The starting design is a 122-residue nanobody that takes up no well-defined position on its target, a PIN domain nuclease from Pseudomonadota. Nothing here comes from an assay: all structures and all effects on binding are model predictions.

Target: MDMRYVPDTNALIYLLDNRLAQPFPPGQYGYSVITEIELLSWPKMQPQTEGHCRDLLATMHRIELDAPIRETTITLRREHRLKLPDALIAACAIHFDAILLTNDQRLSNIPDLHCQPLELKSA

Starting nanobody: EVQLQASGGGFVQPGGSLRLSCAASGSTSIIFIVGWFRQAPGKEREFVSAINLVIAGDSYYADSVKGRFTISRDNSKNTVYLQMNSLRAEDTATYYCAPLKSMSNPGDVDYWGQGTQVTVSS

This is the structural model for those sequences.
């Protein structure tokens, strides 16, 4: 698997809400099942946007919650006191040696996790 | 209700170049993918090119235009361009741009706007 990037839920929300200054970088994308659930349950999701969101996710690899990812998630929660969604998404990125697209600066101190921030349009 | 408007057509000699523009008007709906299509008289509308506006570098071309046409975007103006080089008589057609639902199924278009005429003749 040559997966390059894993976006967190907020990265996809910024994309769908047209808040990103640049498109996502080129490469292969994966997403956690937690990101799928959080994104599709987003209270501001419009019906026409939901269809586009599902089409976007269909072009990415859905990362299943298998045993190695579960074990890494457990370790991250124990050692870094991460909430379950954050720990799972980080574990997905670590498992595939992918770059996590996130603006959450609290994740920058986790070993083996490579983070890349997203530039937002001016407010 | 997104409306995409194609413009920039004209008369050009074989081997020449022309740049078409595709711009949104009216609606502020999110557009993820823009496709270019063309229709010559008496022929079916055919796919030309498409660009993914959410992932950089994700562009597709029909075999008949690969290497001659380049699709691009202007992030600051929310405009998509089709640069057409090395034009041939068989490129003569009305060109349309439209939002697409999928890169893998480009014929699924909800609304066709007005096209722009490209005529390649000596």

Residues are numbered sequentially along each chain, not by an antibody scheme. All swaps are in the nanobody, and each mutant is built from and compared with the template, the best design so far.

## Mutant 1

Problem: Phe32, in CDR1, has no contacts that can be assigned in the starting design. Is Phe32→Leu predicted to be a stronger or weaker binder?

Solution: Stronger, and it becomes the template. The nanobody now settles into place, with Leu32 against the target's Asp55 and Leu56. A compact aliphatic side chain probably fits this helix better than a bulky ring.

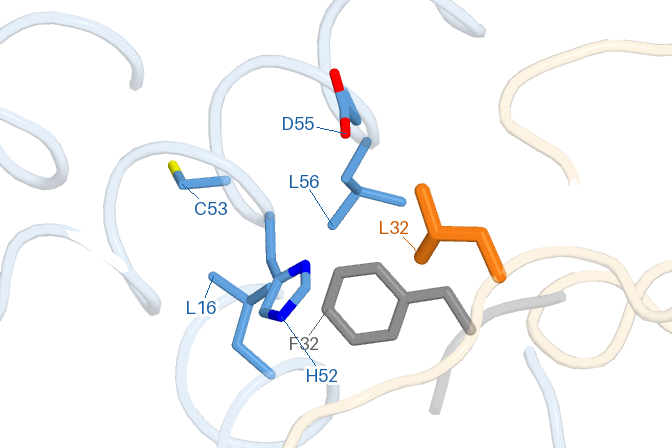
Phe32→Leu near target His52, Asp55 and Leu56, with the old side chain gray, the new one orange and target residues blue. Here and below, any dashes link polar atoms that lie close in one sampled model; the discussion ignores those that don't recur across predictions.

## Mutant 2

Problem: Ile30 in CDR1 rests on target Leu16 and His52. In CDR2, Val54 touches target Leu15, and both Val54 and Ala56 form backbone-to-backbone hydrogen bonds with target Phe24. Is Ile30→Met/Val54→Phe/Ala56→Val expected to hold the target as well?

Solution: No, it is predicted to hold less well, and the template stays. No reliable placement emerges. Two larger side chains may crowd the backbone pairing, though no single swap can be blamed.

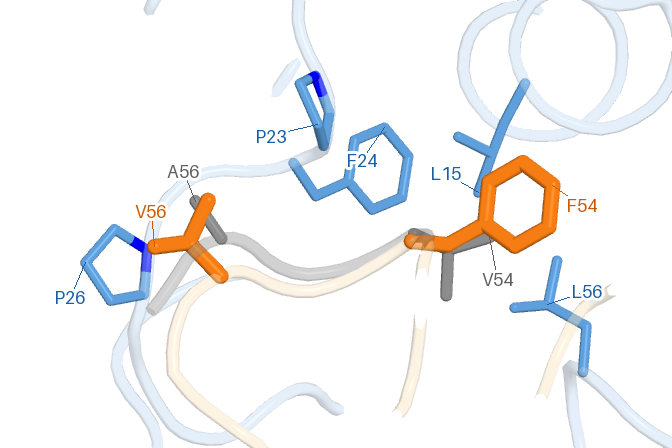
Val54→Phe/Ala56→Val near target Leu15, Pro23, Phe24 and Pro26.

## Mutant 3

Problem: Ile30 lies against target Leu16 and His52, and Leu32 against target Asp55 and Leu56. Can Ile30→Pro/Leu32→Pro be regarded as beneficial for predicted binding?

Solution: No, it is detrimental in the model and is dropped. The binding mode becomes uncertain. Proline restricts the backbone and lacks an amide hydrogen, so two close together may distort CDR1.

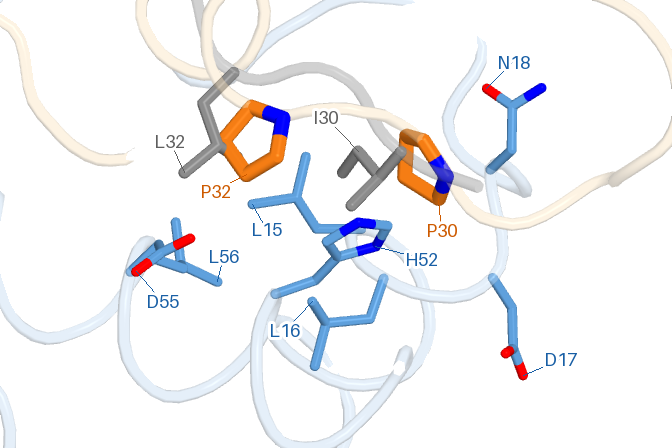
Ile30→Pro/Leu32→Pro near target Leu16, His52, Asp55 and Leu56.

## Mutant 4

Problem: Ala56 meets the target only through its backbone hydrogen bond with Phe24. Does Ala56→Ile bring about stronger predicted binding?

Solution: No, predicted binding weakens, and the template keeps Ala56. The nanobody has no settled position. The branched side chain may be hard to accommodate alongside this template's other residues, including nearby Val54.

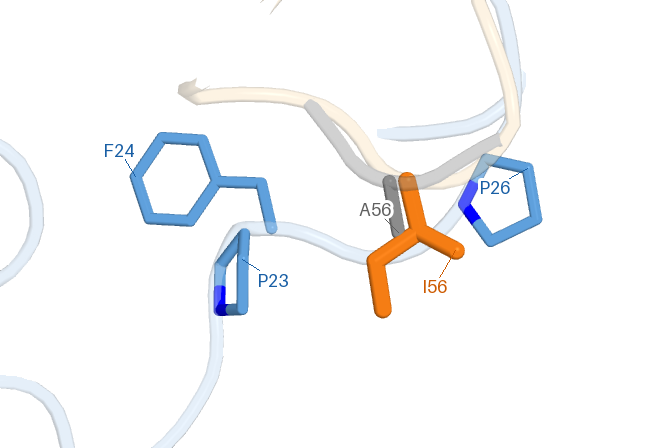
Ala56→Ile near target Pro23, Phe24 and Pro26.

## Mutant 5

Problem: Lys101, in CDR3, leans on target Asp55. Predict the direction in which Lys101→His shifts affinity.

Solution: Upward; predicted affinity rises, and His101 joins the template. It still packs against Asp55 and adds a hydrogen bond to it. Lysine might seem the natural partner for an acid, but the shorter, stiffer histidine probably positions a donor better.

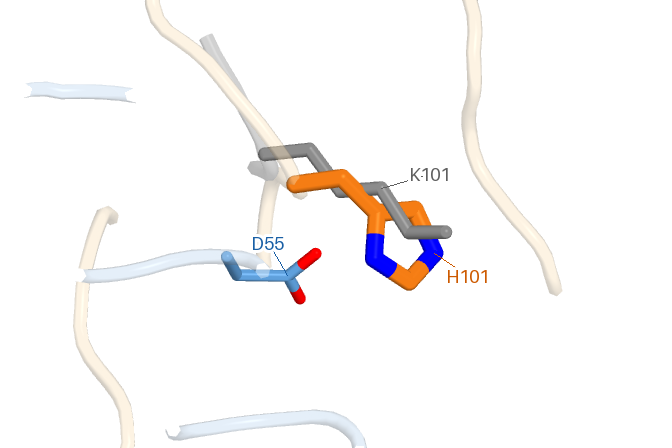
Lys101→His beside target Asp55.

## Mutant 6

Problem: Ile33, in CDR1, makes no lasting contact. Val54 touches target Leu15, and both it and Ala56 pair with the backbone of target Phe24. Is Ile33→Leu/Val54→Ala/Ala56→Ile predicted to be a stronger or weaker binder?

Solution: Stronger, and all three swaps enter the template. Leu33 reaches target Asp55 and Thr59, Ala54 touches target Leu15 and Leu56, and Ile56 covers target Pro23, Phe24 and Pro26. Both backbone bonds survive, although Ile30 and Leu32 stop packing on target His52, and Leu32 leaves Asp55.

Ile56 was unfavorable alone, so its surroundings matter. A smaller residue at 54 may let CDR2 sit where isoleucine can reach the nonpolar proline rings, but this mutant cannot divide the credit.

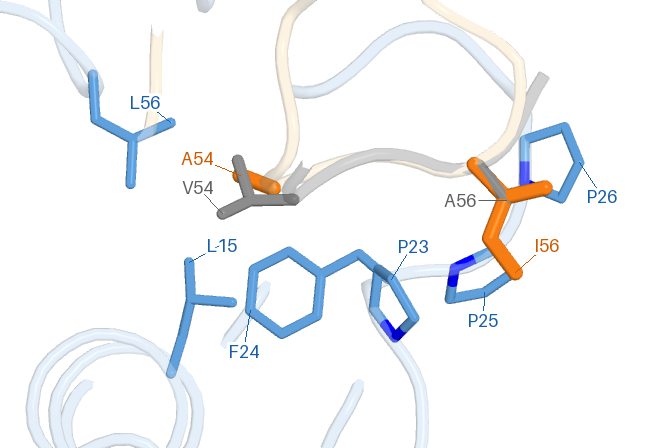
Val54→Ala/Ala56→Ile near target Leu15, Pro23, Phe24, Pro26 and Leu56.

## Mutant 7

Problem: Leu33 packs against target Asp55 and Thr59, and Ile55 in CDR2 against target Tyr29. Is Leu33→Ile/Ile55→Thr expected to hold the target as well as before?

Solution: No, its predicted hold is far weaker, so it is discarded. No dependable arrangement is found. Isoleucine branches nearer the backbone than leucine, and threonine offers the tyrosine ring less nonpolar surface; either could contribute.

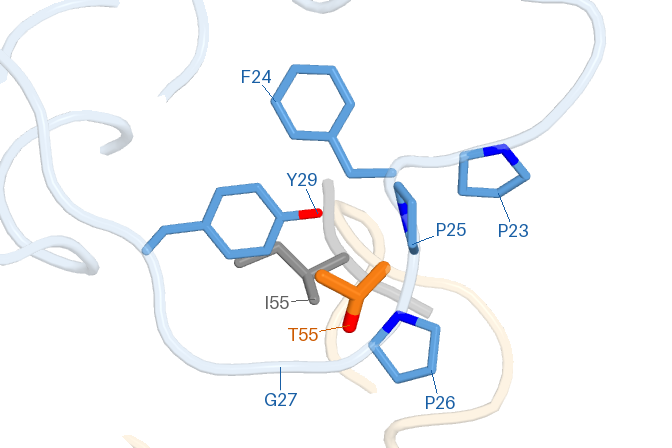
Ile55→Thr near target Phe24, Pro26 and Tyr29.

## Mutant 8

Problem: Thr28, in CDR1, has no persistent contact with the target. Can Thr28→Arg be regarded as beneficial for predicted binding?

Solution: No, it is about neutral in the model, and Thr28 stays. Arginine finds no steady partner either, which probably explains why its length and charge matter so little.

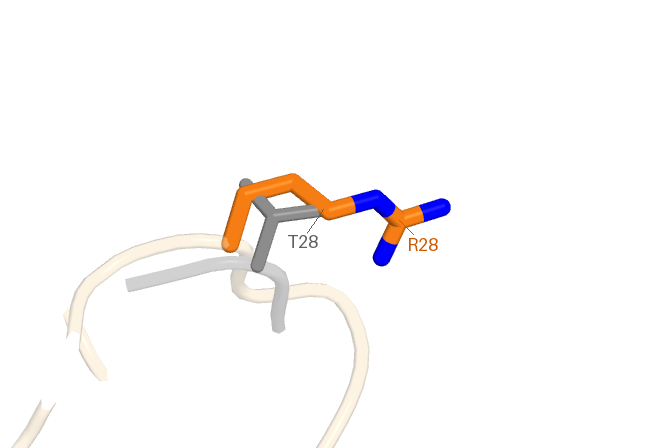
Thr28→Arg, with no target residue near enough to be drawn.

## Mutant 9

Problem: Ser29 in CDR1 touches target Gln48, while His101 packs on and hydrogen-bonds to target Asp55. Does Ser29→Tyr/His101→Tyr bring about stronger predicted binding?

Solution: No, predicted binding weakens greatly, and the template stands. The nanobody's Tyr29 still touches Gln48. Tyr101 hydrogen-bonds to Gln48, lies against target His52 and has a backbone hydrogen bond with Asp55, while Leu33 loses target Thr59. The two large rings may displace the loops, so their new contacts need not be gains.

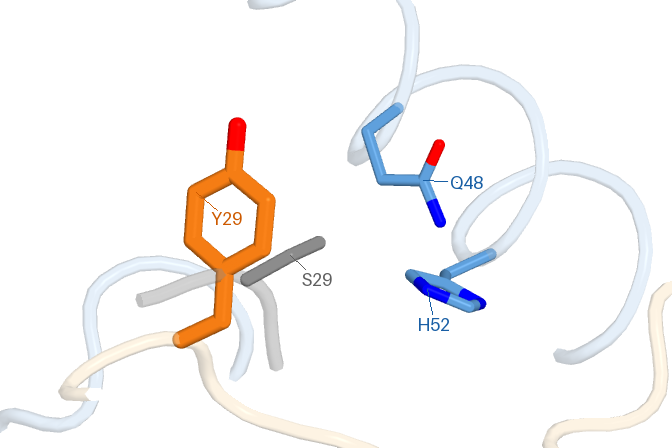
Ser29→Tyr near target Gln48 and His52.

## Mutant 10

Problem: Leu53, in CDR2, only grazes target Pro23. Predict the direction in which Leu53→Val shifts affinity.

Solution: Downward; predicted affinity drops sharply, and the template keeps Leu53. The nanobody no longer docks in a defined way. So faint a contact does not explain this; the swap may alter loop shape in this particular template.

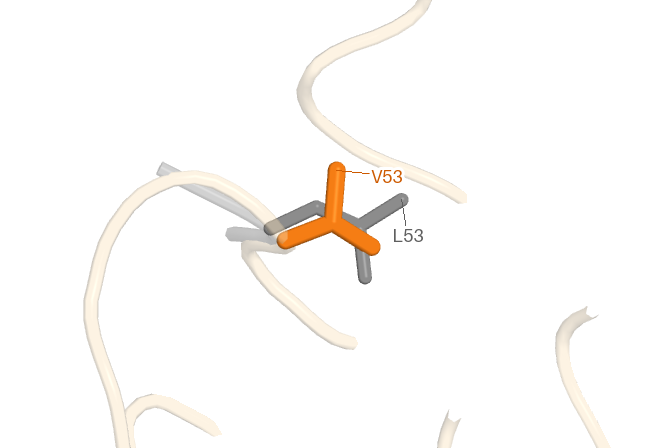
Leu53→Val, with no target residue within drawing range.

## Mutant 11

Problem: Ile30 packs on target Leu16 and has a backbone hydrogen bond with target His52. Is Ile30→Leu predicted to be a stronger or weaker binder?

Solution: Neither; it is about on par, and Ile30 is retained. Leucine makes the same contacts, suggesting that this spot accepts either shape of a similarly sized hydrophobic side chain.

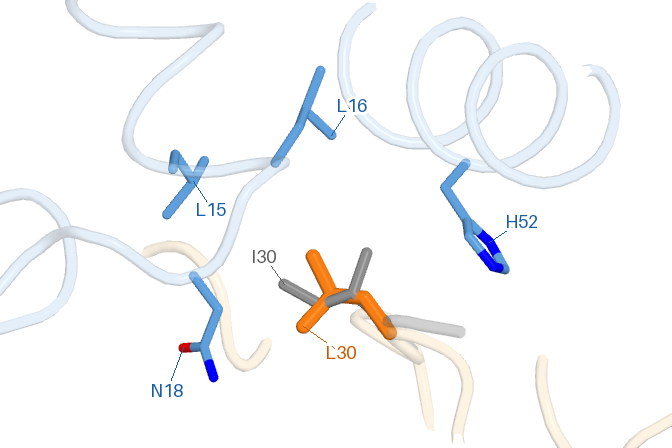
Ile30→Leu near target Leu15, Leu16, Asn18 and His52.

## Mutant 12

Problem: Ile30 contacts target Leu16 and His52, and Leu53 brushes target Pro23. Ile56 lies across target Pro23, Phe24 and Pro26, bonded to the Phe24 backbone. Is Ile30→Thr/Leu53→Gly/Ile56→Thr expected to hold the target as well?

Solution: No, it is predicted to hold far less well and is set aside. Its placement is unresolved. The threonines make two hydrophobic contact points more polar, and glycine may loosen CDR2, but these effects cannot be separated.

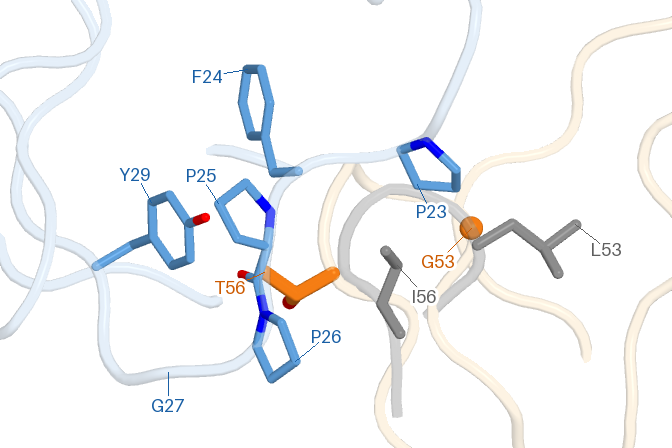
Ile56→Thr/Leu53→Gly, overlaid on the template's pose, near target Pro23, Phe24 and Pro26.

## Mutant 13

Problem: Ala54 sits against target Leu15 and Leu56 and pairs with the backbone of target Phe24. Can Ala54→Ile be regarded as beneficial for predicted binding?

Solution: No, it is strongly detrimental in the model, so Ala54 stays. No convincing complex emerges. Although the neighboring leucines are hydrophobic, the space beside them appears too tight for isoleucine.

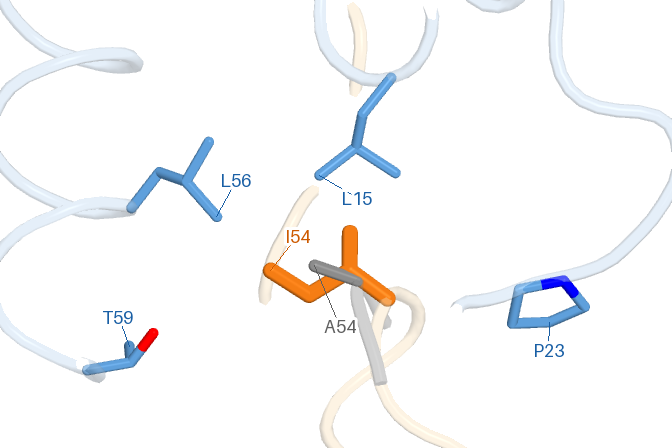
Ala54→Ile near target Leu15, Pro23, Leu56 and Thr59.

## Mutant 14

Problem: Ala54 has the same contacts with target Leu15, Leu56 and Phe24. Does restoring the starting residue, Ala54→Val, bring about stronger predicted binding?

Solution: No, predicted binding weakens greatly, and the template is unchanged. Valine keeps Leu15 and the backbone bond but loses target Leu56. CDR1 shifts toward its earlier contacts: Ile30 packs on target His52 again, and Leu32 regains target Asp55 as Leu33 loses it.

This reversal isolates one swap from mutant 6 and shows that alanine matters alongside Leu33 and Ile56. Two extra methyl groups probably prevent close seating.

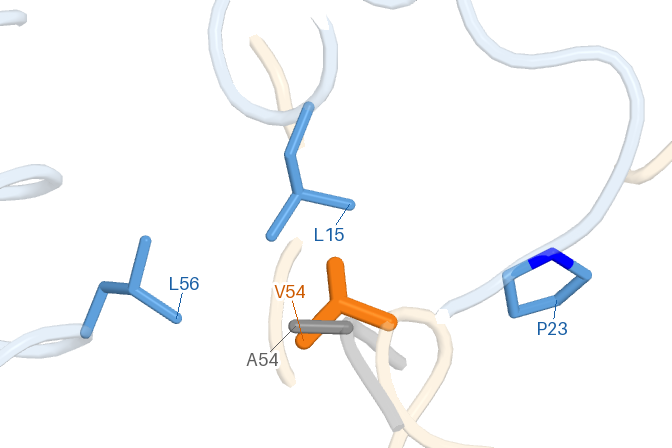
Ala54→Val near target Leu15, Pro23 and Leu56.

## Mutant 15

Problem: Leu32 rests on target Leu56, and Leu53 makes only glancing contact with target Pro23. Predict the direction in which Leu32→Pro/Leu53→Val shifts affinity.

Solution: Upward; predicted affinity rises, and both swaps enter the template. Pro32 packs on target His52 and Leu56, while Val53 still just skims Pro23. Ile30 gains packing on target Leu15 and a backbone-to-backbone hydrogen bond with target Leu16, and Ile31 now meets His52.

Val53 alone was strongly unfavorable, so Pro32 makes the difference in its presence, perhaps by holding CDR1 in a shape that fits. The earlier Pro32 mutant had a second proline at 30 and a different template. Whether Val53 adds anything is untested.

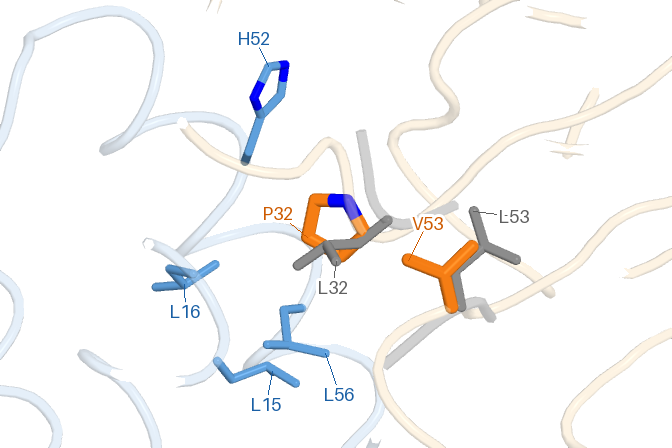
Leu32→Pro/Leu53→Val near target Leu15, Leu16, His52 and Leu56.

## Mutant 16

Problem: In the updated template, Ala54 still touches target Leu15 and Leu56 and bonds to the backbone of target Phe24. Is Ala54→His predicted to be a stronger or weaker binder?

Solution: Much weaker, and it is not kept. Histidine preserves those contacts, and new hydrogen bonds link Ser29 to target His52 and the nanobody's Asn52 to target Thr59. However, Ile30 loses target Leu15 and its backbone bond with target Leu16, and framework Arg73 loses its hydrogen bond to target Asn18. The larger ring probably levers the nanobody away from that edge of the site.

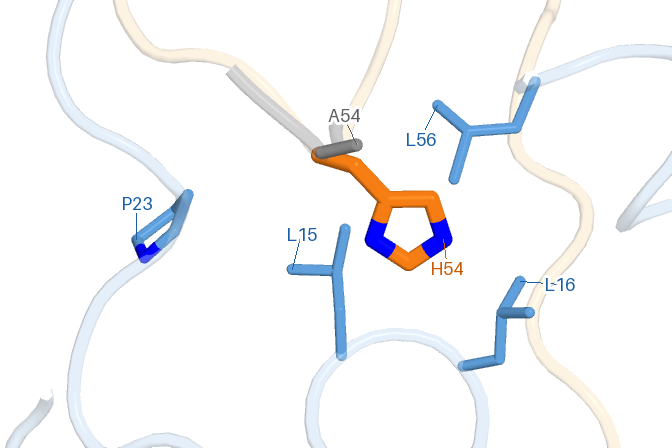
Ala54→His near target Leu15, Leu16, Pro23 and Leu56.

## Mutant 17

Problem: Ser29 hydrogen-bonds to target Thr49. Ala54 packs on target Leu15 and Leu56, Ile56 packs on target Pro23, Phe24 and Pro26, and both pair with the Phe24 backbone. Is Ser29→His/Ala54→Gly/Ile56→Leu expected to hold the target as well?

Solution: No, its predicted hold is far weaker, and the template remains. Its position cannot be pinned down. Glycine removes a packing methyl group and frees the backbone, but the other two swaps could matter as much.

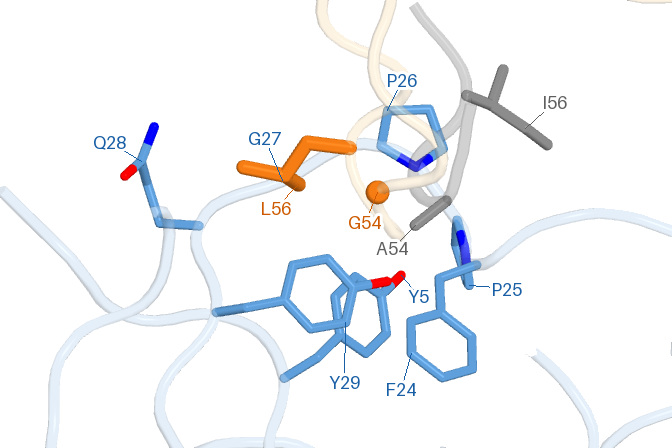
Ile56→Leu/Ala54→Gly, overlaid on the template's pose, near target Phe24, Pro25, Pro26 and Tyr29.

## What the target wants

The best design overall is mutant 15, carrying Phe32→Pro/Ile33→Leu/Leu53→Val/Val54→Ala/Ala56→Ile/Lys101→His relative to the start. It has a confidently modelled interface and is predicted to bind far better than the starting nanobody.

Final nanobody: EVQLQASGGGFVQPGGSLRLSCAASGSTSIIPLVGWFRQAPGKEREFVSAINVAIIGDSYYADSVKGRFTISRDNSKNTVYLQMNSLRAEDTATYYCAPLHSMSNPGDVDYWGQGTQVTVSS

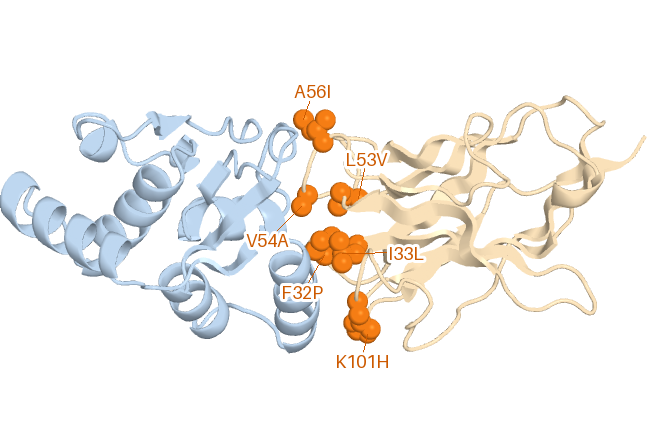
The final complex, with the target pale blue, the nanobody pale orange and side chains that differ from the start as orange spheres.

The predictions favor a mostly nonpolar CDR1 against the target's helices. Position 30 takes isoleucine, or leucine where tested, beside target Leu16. Ile31 and Pro32 cover target His52, Pro32 also meets target Leu56, and Leu33 reaches target Asp55 and Thr59.

In CDR2, they favor backbone pairing with target Phe24 from positions 54 and 56. The clearest preference is alanine at 54, against target Leu15 and Leu56. Beside it, hydrophobic Ile55 meets target Tyr29, and Ile56 covers the target's proline-rich loop.

Polar contacts complete the interface: His101 with target Asp55, Ser29 with target Thr49, and Arg73 with target Asn18. Of these, only histidine at 101 is supported by a single swap.

The predictions argue against anything larger than alanine at 54. Less certainly, because these swaps came in groups, they disfavor rings at 29, tyrosine at 101, proline at 30, threonine at 30, 55 or 56, and glycine at 53 or 54. They also favor judging swaps in context: Ile56 and Val53 each lower predicted binding alone, yet both belong to the best design.